Scientist: The target is the ribosomal protein S18 acetylase RimI from Bacteroidota, and the site spans a helix, a loop and neighbouring strands.

Target sequence: MILTQVTPGDLKTLQLLASETFADTYAALNTPENMERYLEEKFNDGQLHRELTDPNSFFYFVSEGDEILGYLKLNTGASQTEPQDPRAVELERIYIRKEHQGRQLGVVLFEKAVEVARELNAPYLWLGVWEENPKAYRFYQRMGLVPFDSHVFKLGDDEQTDILMKMEL

Starting antibody Fv: VH: EVQLQQSGAELVRAGSSVKMSCKASGYTFTKHYINWVKQRPGQGLEWIGYIYTKSGSTKYNEKFKGKTTLTVDKSSSTAYMQLRSLTSEDSAVYFCARRVAGTPGGIKDYWGQGTTLTVSS VL: DIQMTQTTSSLSASLGDRVTISCRASQDVGDIVNWYQQKPDGTVKLLIYYVDLLASGVPSRFSGSGSGTDYSLTISNLEQEDIATYFCQQSRNGRITFGGGTKLEIK

Folding the sequences together gives this model.
Amino acid sequence: MILTQVTPGDLKTLQLLASETFADTYAALNTPENMERYLEEKFNDGQLHRELTDPNSFFYFVSEGDEILGYLKLNTGASQTEPQDPRAVELERIYIRKEHQGRQLGVVLFEKAVEVARELNAPYLWLGVWEENPKAYRFYQRMGLVPFDSHVFKLGDDEQTDILMKMEL
Amino acid sequence: EVQLQQSGAELVRAGSSVKMSCKASGYTFTKHYINWVKQRPGQGLEWIGYIYTKSGSTKYNEKFKGKTTLTVDKSSSTAYMQLRSLTSEDSAVYFCARRVAGTPGGIKDYWGQGTTLTVSS
Amino acid sequence: DIQMTQTTSSLSASLGDRVTISCRASQDVGDIVNWYQQKPDGTVKLLIYYVDLLASGVPSRFSGSGSGTDYSLTISNLEQEDIATYFCQQSRNGRITFGGGTKLEIK
């Protein structure tokens, strides 16, 4: 297992992986039209390039040989998706390709997130967990996060709830 | 401390309408859902619907569509439930409730004390 | 509509007993299943969320289990304060359904 920081040169690789893993996670919960619109809006070349060149955002791949198995996105400062301490670190995206799930790769990526947050001297690491995803909630609880707030977001025309969880560092 | 304080007991005539309130304190009112639940005497809990207090968006149990209107007043941090065309079937205790994340180490629900509605013929 | 069925409406047990209350969903509810306690005075309290996680302040003698369509609440070492009615609840897609309740009495 090798963790590498993603660079702008990896744009197309990241785009394919992010689109694949997001669709695998949410396609059954959305209309095809809402999924297509979201993928085009959030994972287009311009958007990902802005994210990859943002000094307050960090991406990492987890790889085995030449195969990329998953990725991680972290935010700090003004790039965090919710109002928080500007020094905090948000774990925005942690995704493992479907065929590689169940191999503890989520732990590997999560441990990298904590490492980066500590290197940045963050007072805490935080994330949002979709309220209807108890498997993810249990995972983060086992990693030491506790719920501290909630936030409503829109997915298409639907309003959904994230539980915000954090770990003090 | 999160508190949901409900309005007092109501005695109303069949065929009329009633509007009851649920006043929230101890949290940011506009960030959360308020659920409403009915309980007839000696019976179980029945979900009526919820309202997202920021947008006013609602979701209703189909059984209560047309019977019930949920609203909010953001300035007073108060949610309202109106019941119309009252019958004896509407005699019940009505609760408002919400879930709180971020109490020390966990998740907890807060429930109002309930409003008793008695519908007379 | 997802229905939650508690076939036992009433249950009697002795102090110190271990009691299990069952709940069946009419379809898979994605493990978004909660358990509530309603005391005789009408007070309602969340006990268990996501099948088996204890809500804040709930003693460890309460536990939950299950998957798919079959769920249960277990109370070990019954105490006098456990006299209550217990409801299972699902909330998949934001639509809430409660079981009919199981009233627990101490002999």

Colleague: All structures and binding effects here are computed, not measured. Binder residues are marked HC or LC for heavy or light chain, and unmarked residues are the target's. Numbering is sequential along each chain.

Scientist: HC S57 hydrogen-bonds to E159, and LC L53 rests against Y137 and Q141. Does HC S57K with LC L53H leave binding better or worse?

Colleague: Far worse, by prediction. No reliable pose emerges, so the contacts cannot show which edit is responsible.

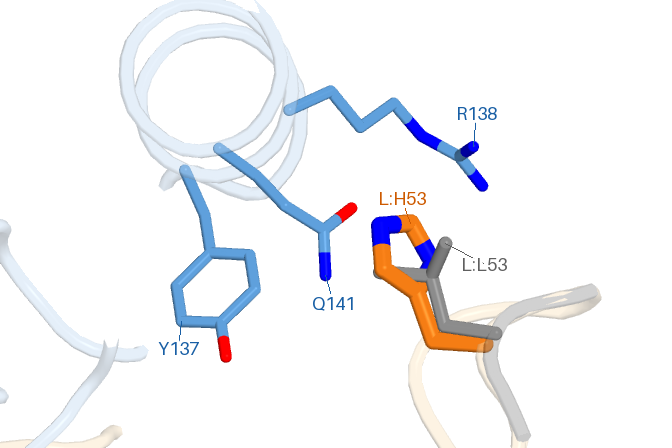
LC L53H overlaid on the earlier pose near Y137, R138 and Q141, with the old side chain gray, the new orange and target residues blue. In every panel, a dashed line is a polar contact in that particular model; the text counts only contacts that most of the models share.

Scientist: LC S91 only grazes E132. Might LC S91R make a weaker binder?

Colleague: A stronger one is predicted, and it becomes the working design. LC R91 and HC R99 both gain salt bridges to E131, while nearby HC loop contacts rearrange. Positive charge probably suits this acidic patch.

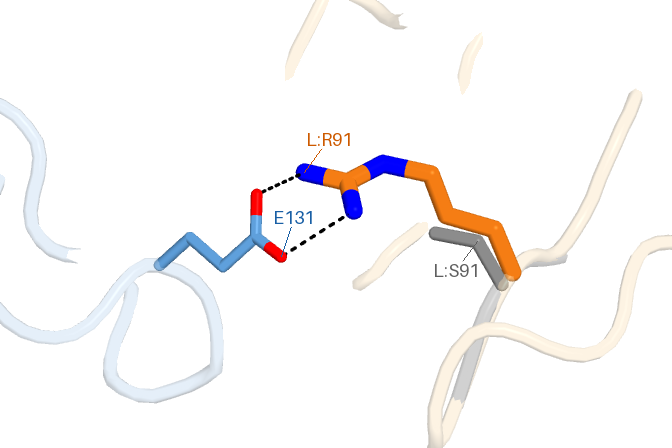
LC S91R beside target E131.

Scientist: HC Y33 touches V152 and hydrogen-bonds to the E159 backbone, LC D31 grazes P134, and LC L53 meets Y137 and Q141. Is HC Y33D with LC D31Y and LC L53A beneficial?

Colleague: No, it is modelled as highly detrimental. LC Y31 lies against P134, but the other two positions lose their hold. Those losses, or an added acid near an acidic surface, may explain it.

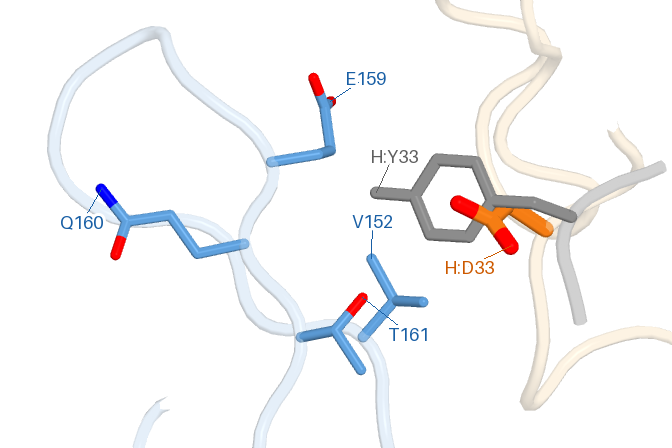
HC Y33D near target V152, E159 and T161.

Scientist: HC P104 brushes P147 and F148. LC Y50 nestles against E131, P134 and Y137, with hydrogen bonds to E131 and R138. With HC P104L and LC Y50L, would binding stay the same?

Colleague: No, predicted binding drops sharply, with no dependable pose. Losing the well-connected tyrosine is a plausible cause, though not isolated.

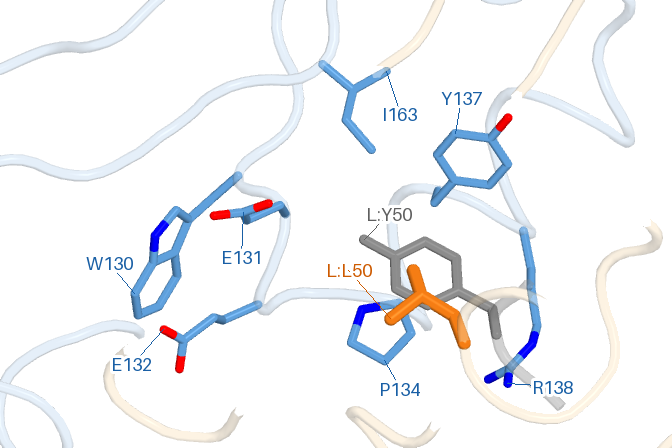
LC Y50L among target E131, P134, Y137 and R138.

Scientist: HC S55 hydrogen-bonds to E159, the HC G102 backbone bonds to S150, and LC R92 grazes E132. Does the variant with HC S55G, HC G102I and LC R92F outperform the working design?

Colleague: No, it is predicted to underperform badly. HC I102 covers P147, F148 and D149, but both hydrogen bonds disappear and HC I107 leaves P147 and I163. The added bulk may displace the loop.

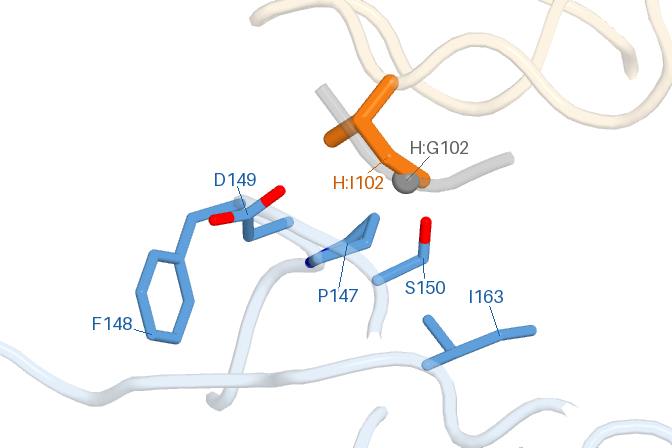
HC G102I near target P147, F148, D149 and S150.

Scientist: HC R99 pairs with E131, HC V100 grazes it, and HC G106 skims P147. Do HC R99S, HC V100Y and HC G106L leave binding better or worse?

Colleague: Much worse, as computed. HC Y100 reaches P147, which apparently cannot offset losing the salt bridge and the contacts with E159.

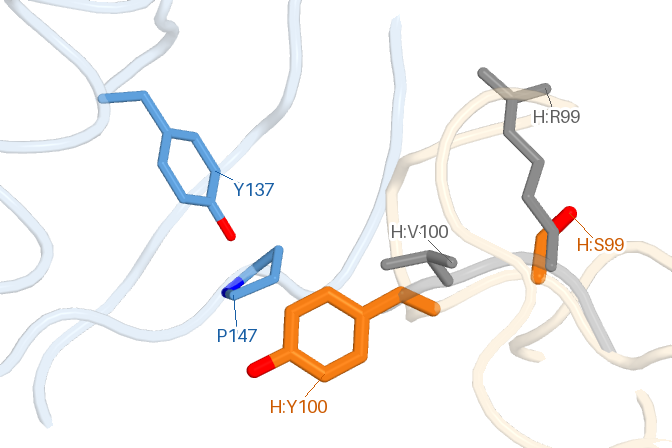
HC V100Y and HC R99S near target Y137 and P147, with the old binder overlaid on the new pose.

Scientist: LC G30 brushes P134, LC I32 sits against E132 and P134, and LC R91 pairs with E131. I wonder whether LC G30D, LC I32S and LC R91S weaken the binder.

Colleague: Yes, greatly, in the prediction. LC D31 gains a salt bridge to R138, but the serines give up the packing and the E131 bridge, which together probably matter more.

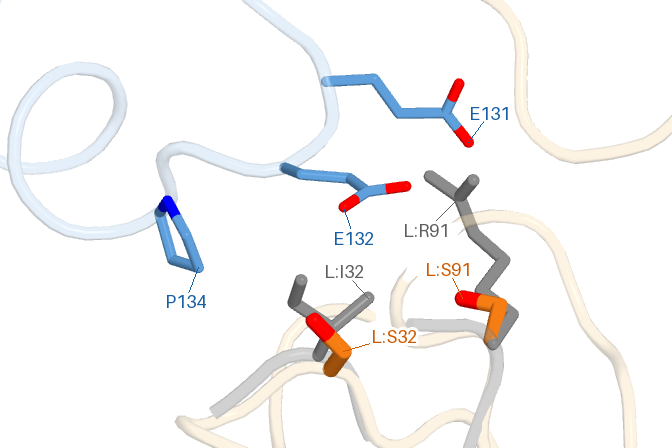
LC I32S and LC R91S beside target E131, E132 and P134.

Scientist: HC G102 bonds to S150, HC G106 skims P147, and LC I32 meets E132 and P134. Can HC G102L, HC G106T and LC I32V be considered beneficial?

Colleague: No, they are predicted to be detrimental. The valine keeps its packing, but the S150 bond goes, as does HC Y52's packing against E159. The loop may need its flexible glycines.

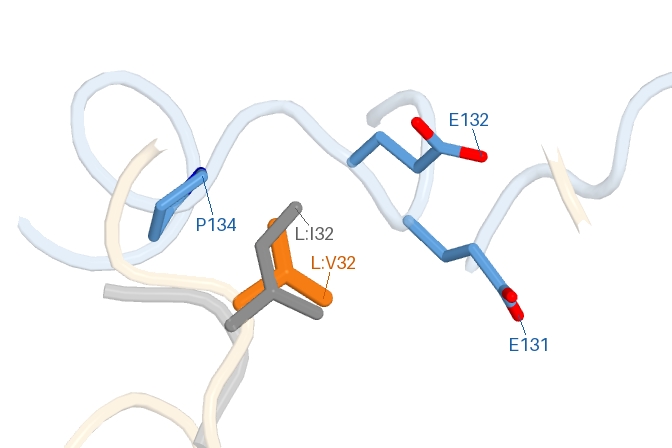
LC I32V near target E132 and P134.

Scientist: HC R99 and LC R91 both pair with E131. If HC R99D and LC R91G were the only differences, would binding hold steady?

Colleague: No, it is expected to fall steeply, and no clear pose forms. Removing both positive charges and adding an acid likely disfavors the approach to E131.

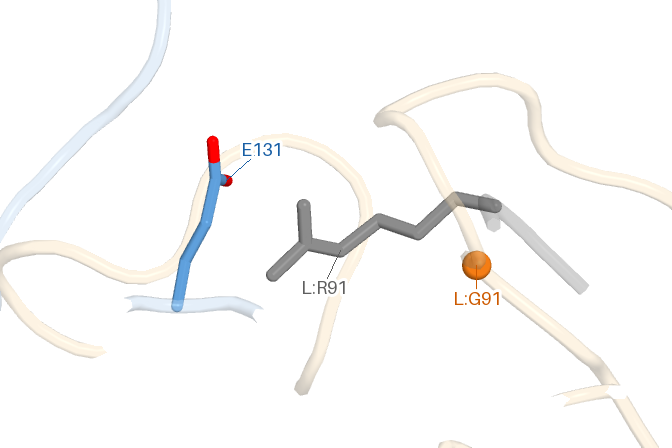
LC R91G beside target E131.

Scientist: HC K31 forms a salt bridge with D149, HC T103 skims P147 through D149, and the LC N93 backbone bonds to E132. Do HC K31Y, HC T103W and LC N93Y outperform the working design?

Colleague: No, predicted binding falls far short, with no trustworthy pose. Crowding by the aromatic rings or the lost charge could be responsible.

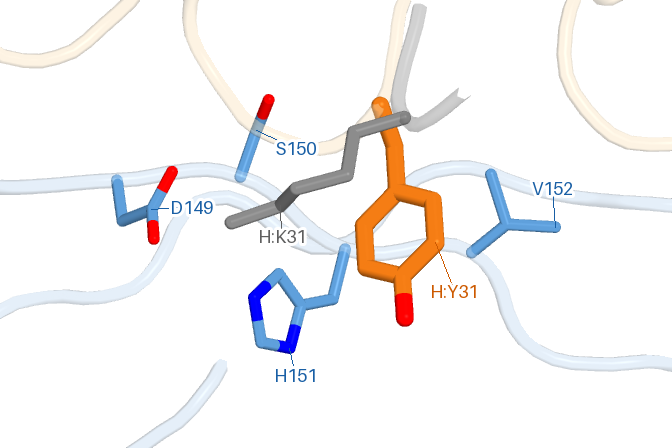
HC K31Y near target D149, S150 and V152.

Scientist: HC R99 pairs with E131, and HC G106 grazes P147. Tell me whether HC R99G with HC G106D binds better or worse.

Colleague: Far worse, as modelled. Neither new residue keeps a stable contact, and the binder shifts, losing bonds to D149 and E159. These loop positions may help orient the heavy chain.

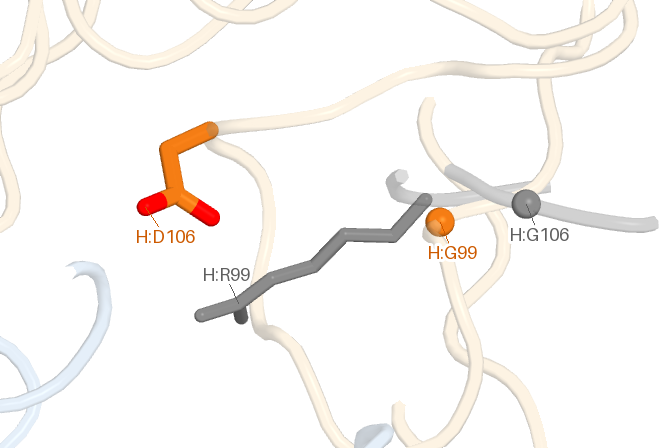
HC R99G and HC G106D, with the old binder overlaid on the new pose.

Scientist: HC Y33 contacts V152 and the E159 backbone, while HC I34 has no lasting target contact. Might HC Y33K with HC I34M make a weaker binder?

Colleague: Stronger, in fact, by prediction, and both edits join the working design. HC K33 merely brushes T161, and HC M34 makes no stable contact. HC H32 bonds to S150 in place of HC G102, and HC A101 gains a backbone bond to D149, but both E131 salt bridges vanish. The contacts do not clearly explain the gain.

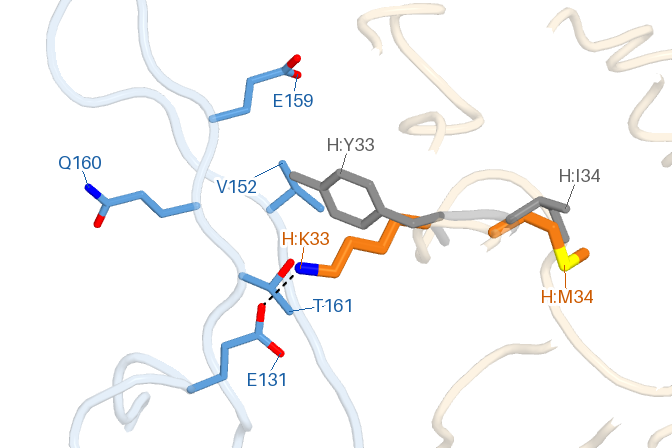
HC Y33K and HC I34M with target E131, V152, E159 and T161.

Scientist: HC G102 now skims P147 and F148, and LC Y49 packs against and hydrogen-bonds to Y137. Is HC G102L with LC Y49Q beneficial?

Colleague: No, it is computed to be very detrimental. HC L102 reaches D149 and LC R91 regains E131, but LC Q49 hardly meets Y137. Lost aromatic packing or a stiffer loop may be the cost.

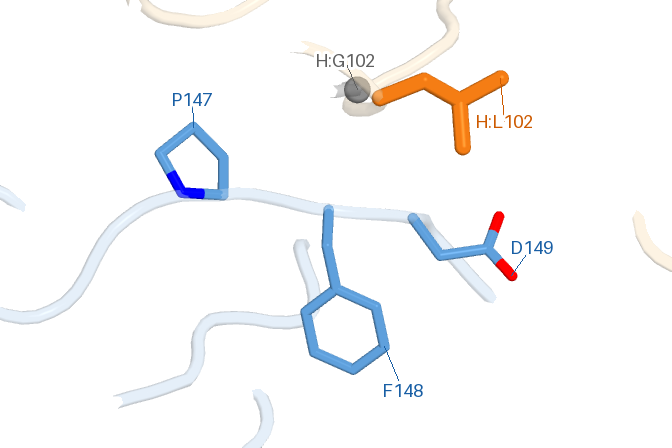
HC G102L near target P147, F148 and D149.

Scientist: HC H32 bonds to S150, HC K33 brushes T161, and LC I32 meets E132 and P134. With HC H32S, HC K33R and LC I32L, would binding remain the same?

Colleague: No, predicted binding increases, making this the working design. HC R33 forms a salt bridge with E131 and a hydrogen bond with T161, LC L32 preserves the packing, and LC D31 settles against P134. Arginine's reach plausibly outweighs the lost hydrogen bonds to S150 and D149, though its effect is not isolated.

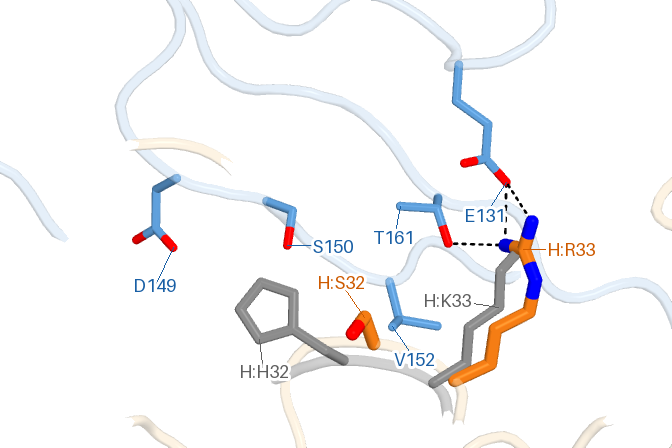
HC K33R and HC H32S with target E131, S150 and T161.

Scientist: HC S32 grazes S150 and V152, HC Y52 holds V152, E159 and T161, and LC D31 touches P134. Does the variant with HC S32T, HC Y52R and LC D31R outperform the working design?

Colleague: No, it underperforms greatly in the prediction and adopts a different pose. HC R52 pairs with E159, but LC R31 lies near K135, where like charges may repel.

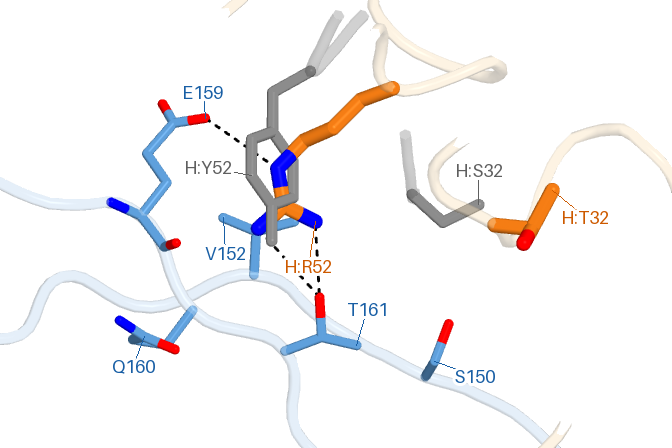
HC Y52R and HC S32T with target S150, V152, E159 and T161.

Scientist: LC D31 rests against P134. Does LC D31S alone leave binding better or worse?

Colleague: Neither; predicted binding is about equal, so the working design stays. Serine scarcely reaches P134, suggesting that this contact contributes little.

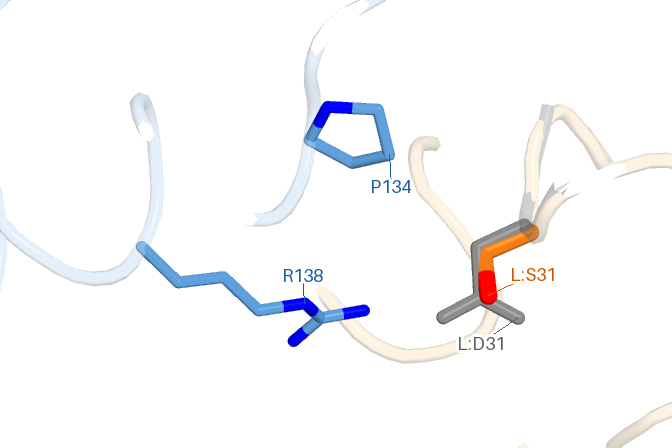
LC D31S near target P134 and R138.

Scientist: HC A101 lies against D149. I wonder whether HC A101S weakens the binder.

Colleague: It is modelled as equivalent, and alanine stays. Serine keeps the same contact, probably because it is similarly small.

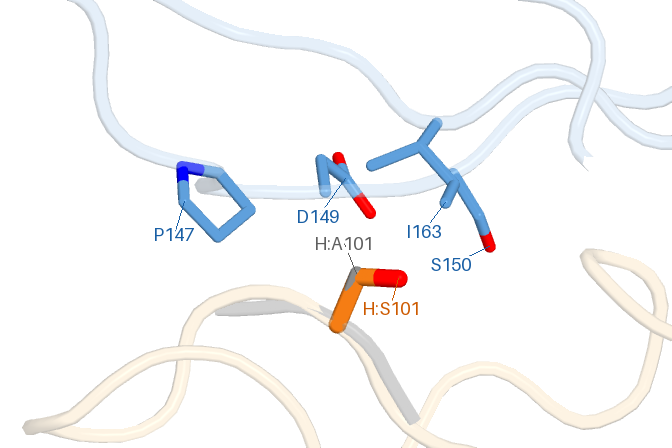
HC A101S near target P147, D149 and S150.

Scientist: Which design is best overall?

Colleague: The one carrying HC H32S, HC Y33R, HC I34M, LC I32L and LC S91R, which is predicted to bind far better than the start, in a well-defined pose.

Final sequences: VH: EVQLQQSGAELVRAGSSVKMSCKASGYTFTKSRMNWVKQRPGQGLEWIGYIYTKSGSTKYNEKFKGKTTLTVDKSSSTAYMQLRSLTSEDSAVYFCARRVAGTPGGIKDYWGQGTTLTVSS VL: DIQMTQTTSSLSASLGDRVTISCRASQDVGDLVNWYQQKPDGTVKLLIYYVDLLASGVPSRFSGSGSGTDYSLTISNLEQEDIATYFCQQRRNGRITFGGGTKLEIK

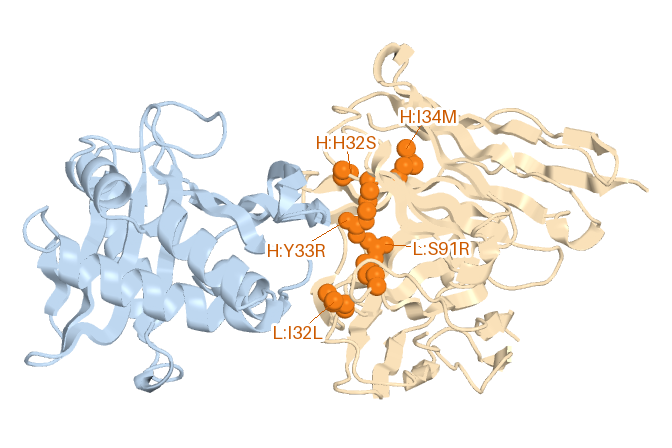
The final complex, with the target pale blue, the binder pale orange and side chains that differ from the start as orange spheres.

Scientist: What does this target want from a binder?

Colleague: The predictions favor complementary charges: HC R33 at E131, HC K31 at D149 and LC D52 at R138. They also favor arginine at LC 91, and perhaps HC 99, although neither keeps its salt bridge in the final complex.

Around the helix, they favor aromatic LC Y49 and LC Y50, with aliphatic side chains at LC 32 and LC 53. At E159, they favor hydroxyl groups from HC Y52, HC S55 and HC S57. Serine is tolerated at LC 31 and HC 101.

They disfavor acids at HC 33 or HC 99, larger residues replacing HC G102 or HC G106, and positive charge near K135. Most of these preferences are inferred from combined edits, so each position's share remains uncertain.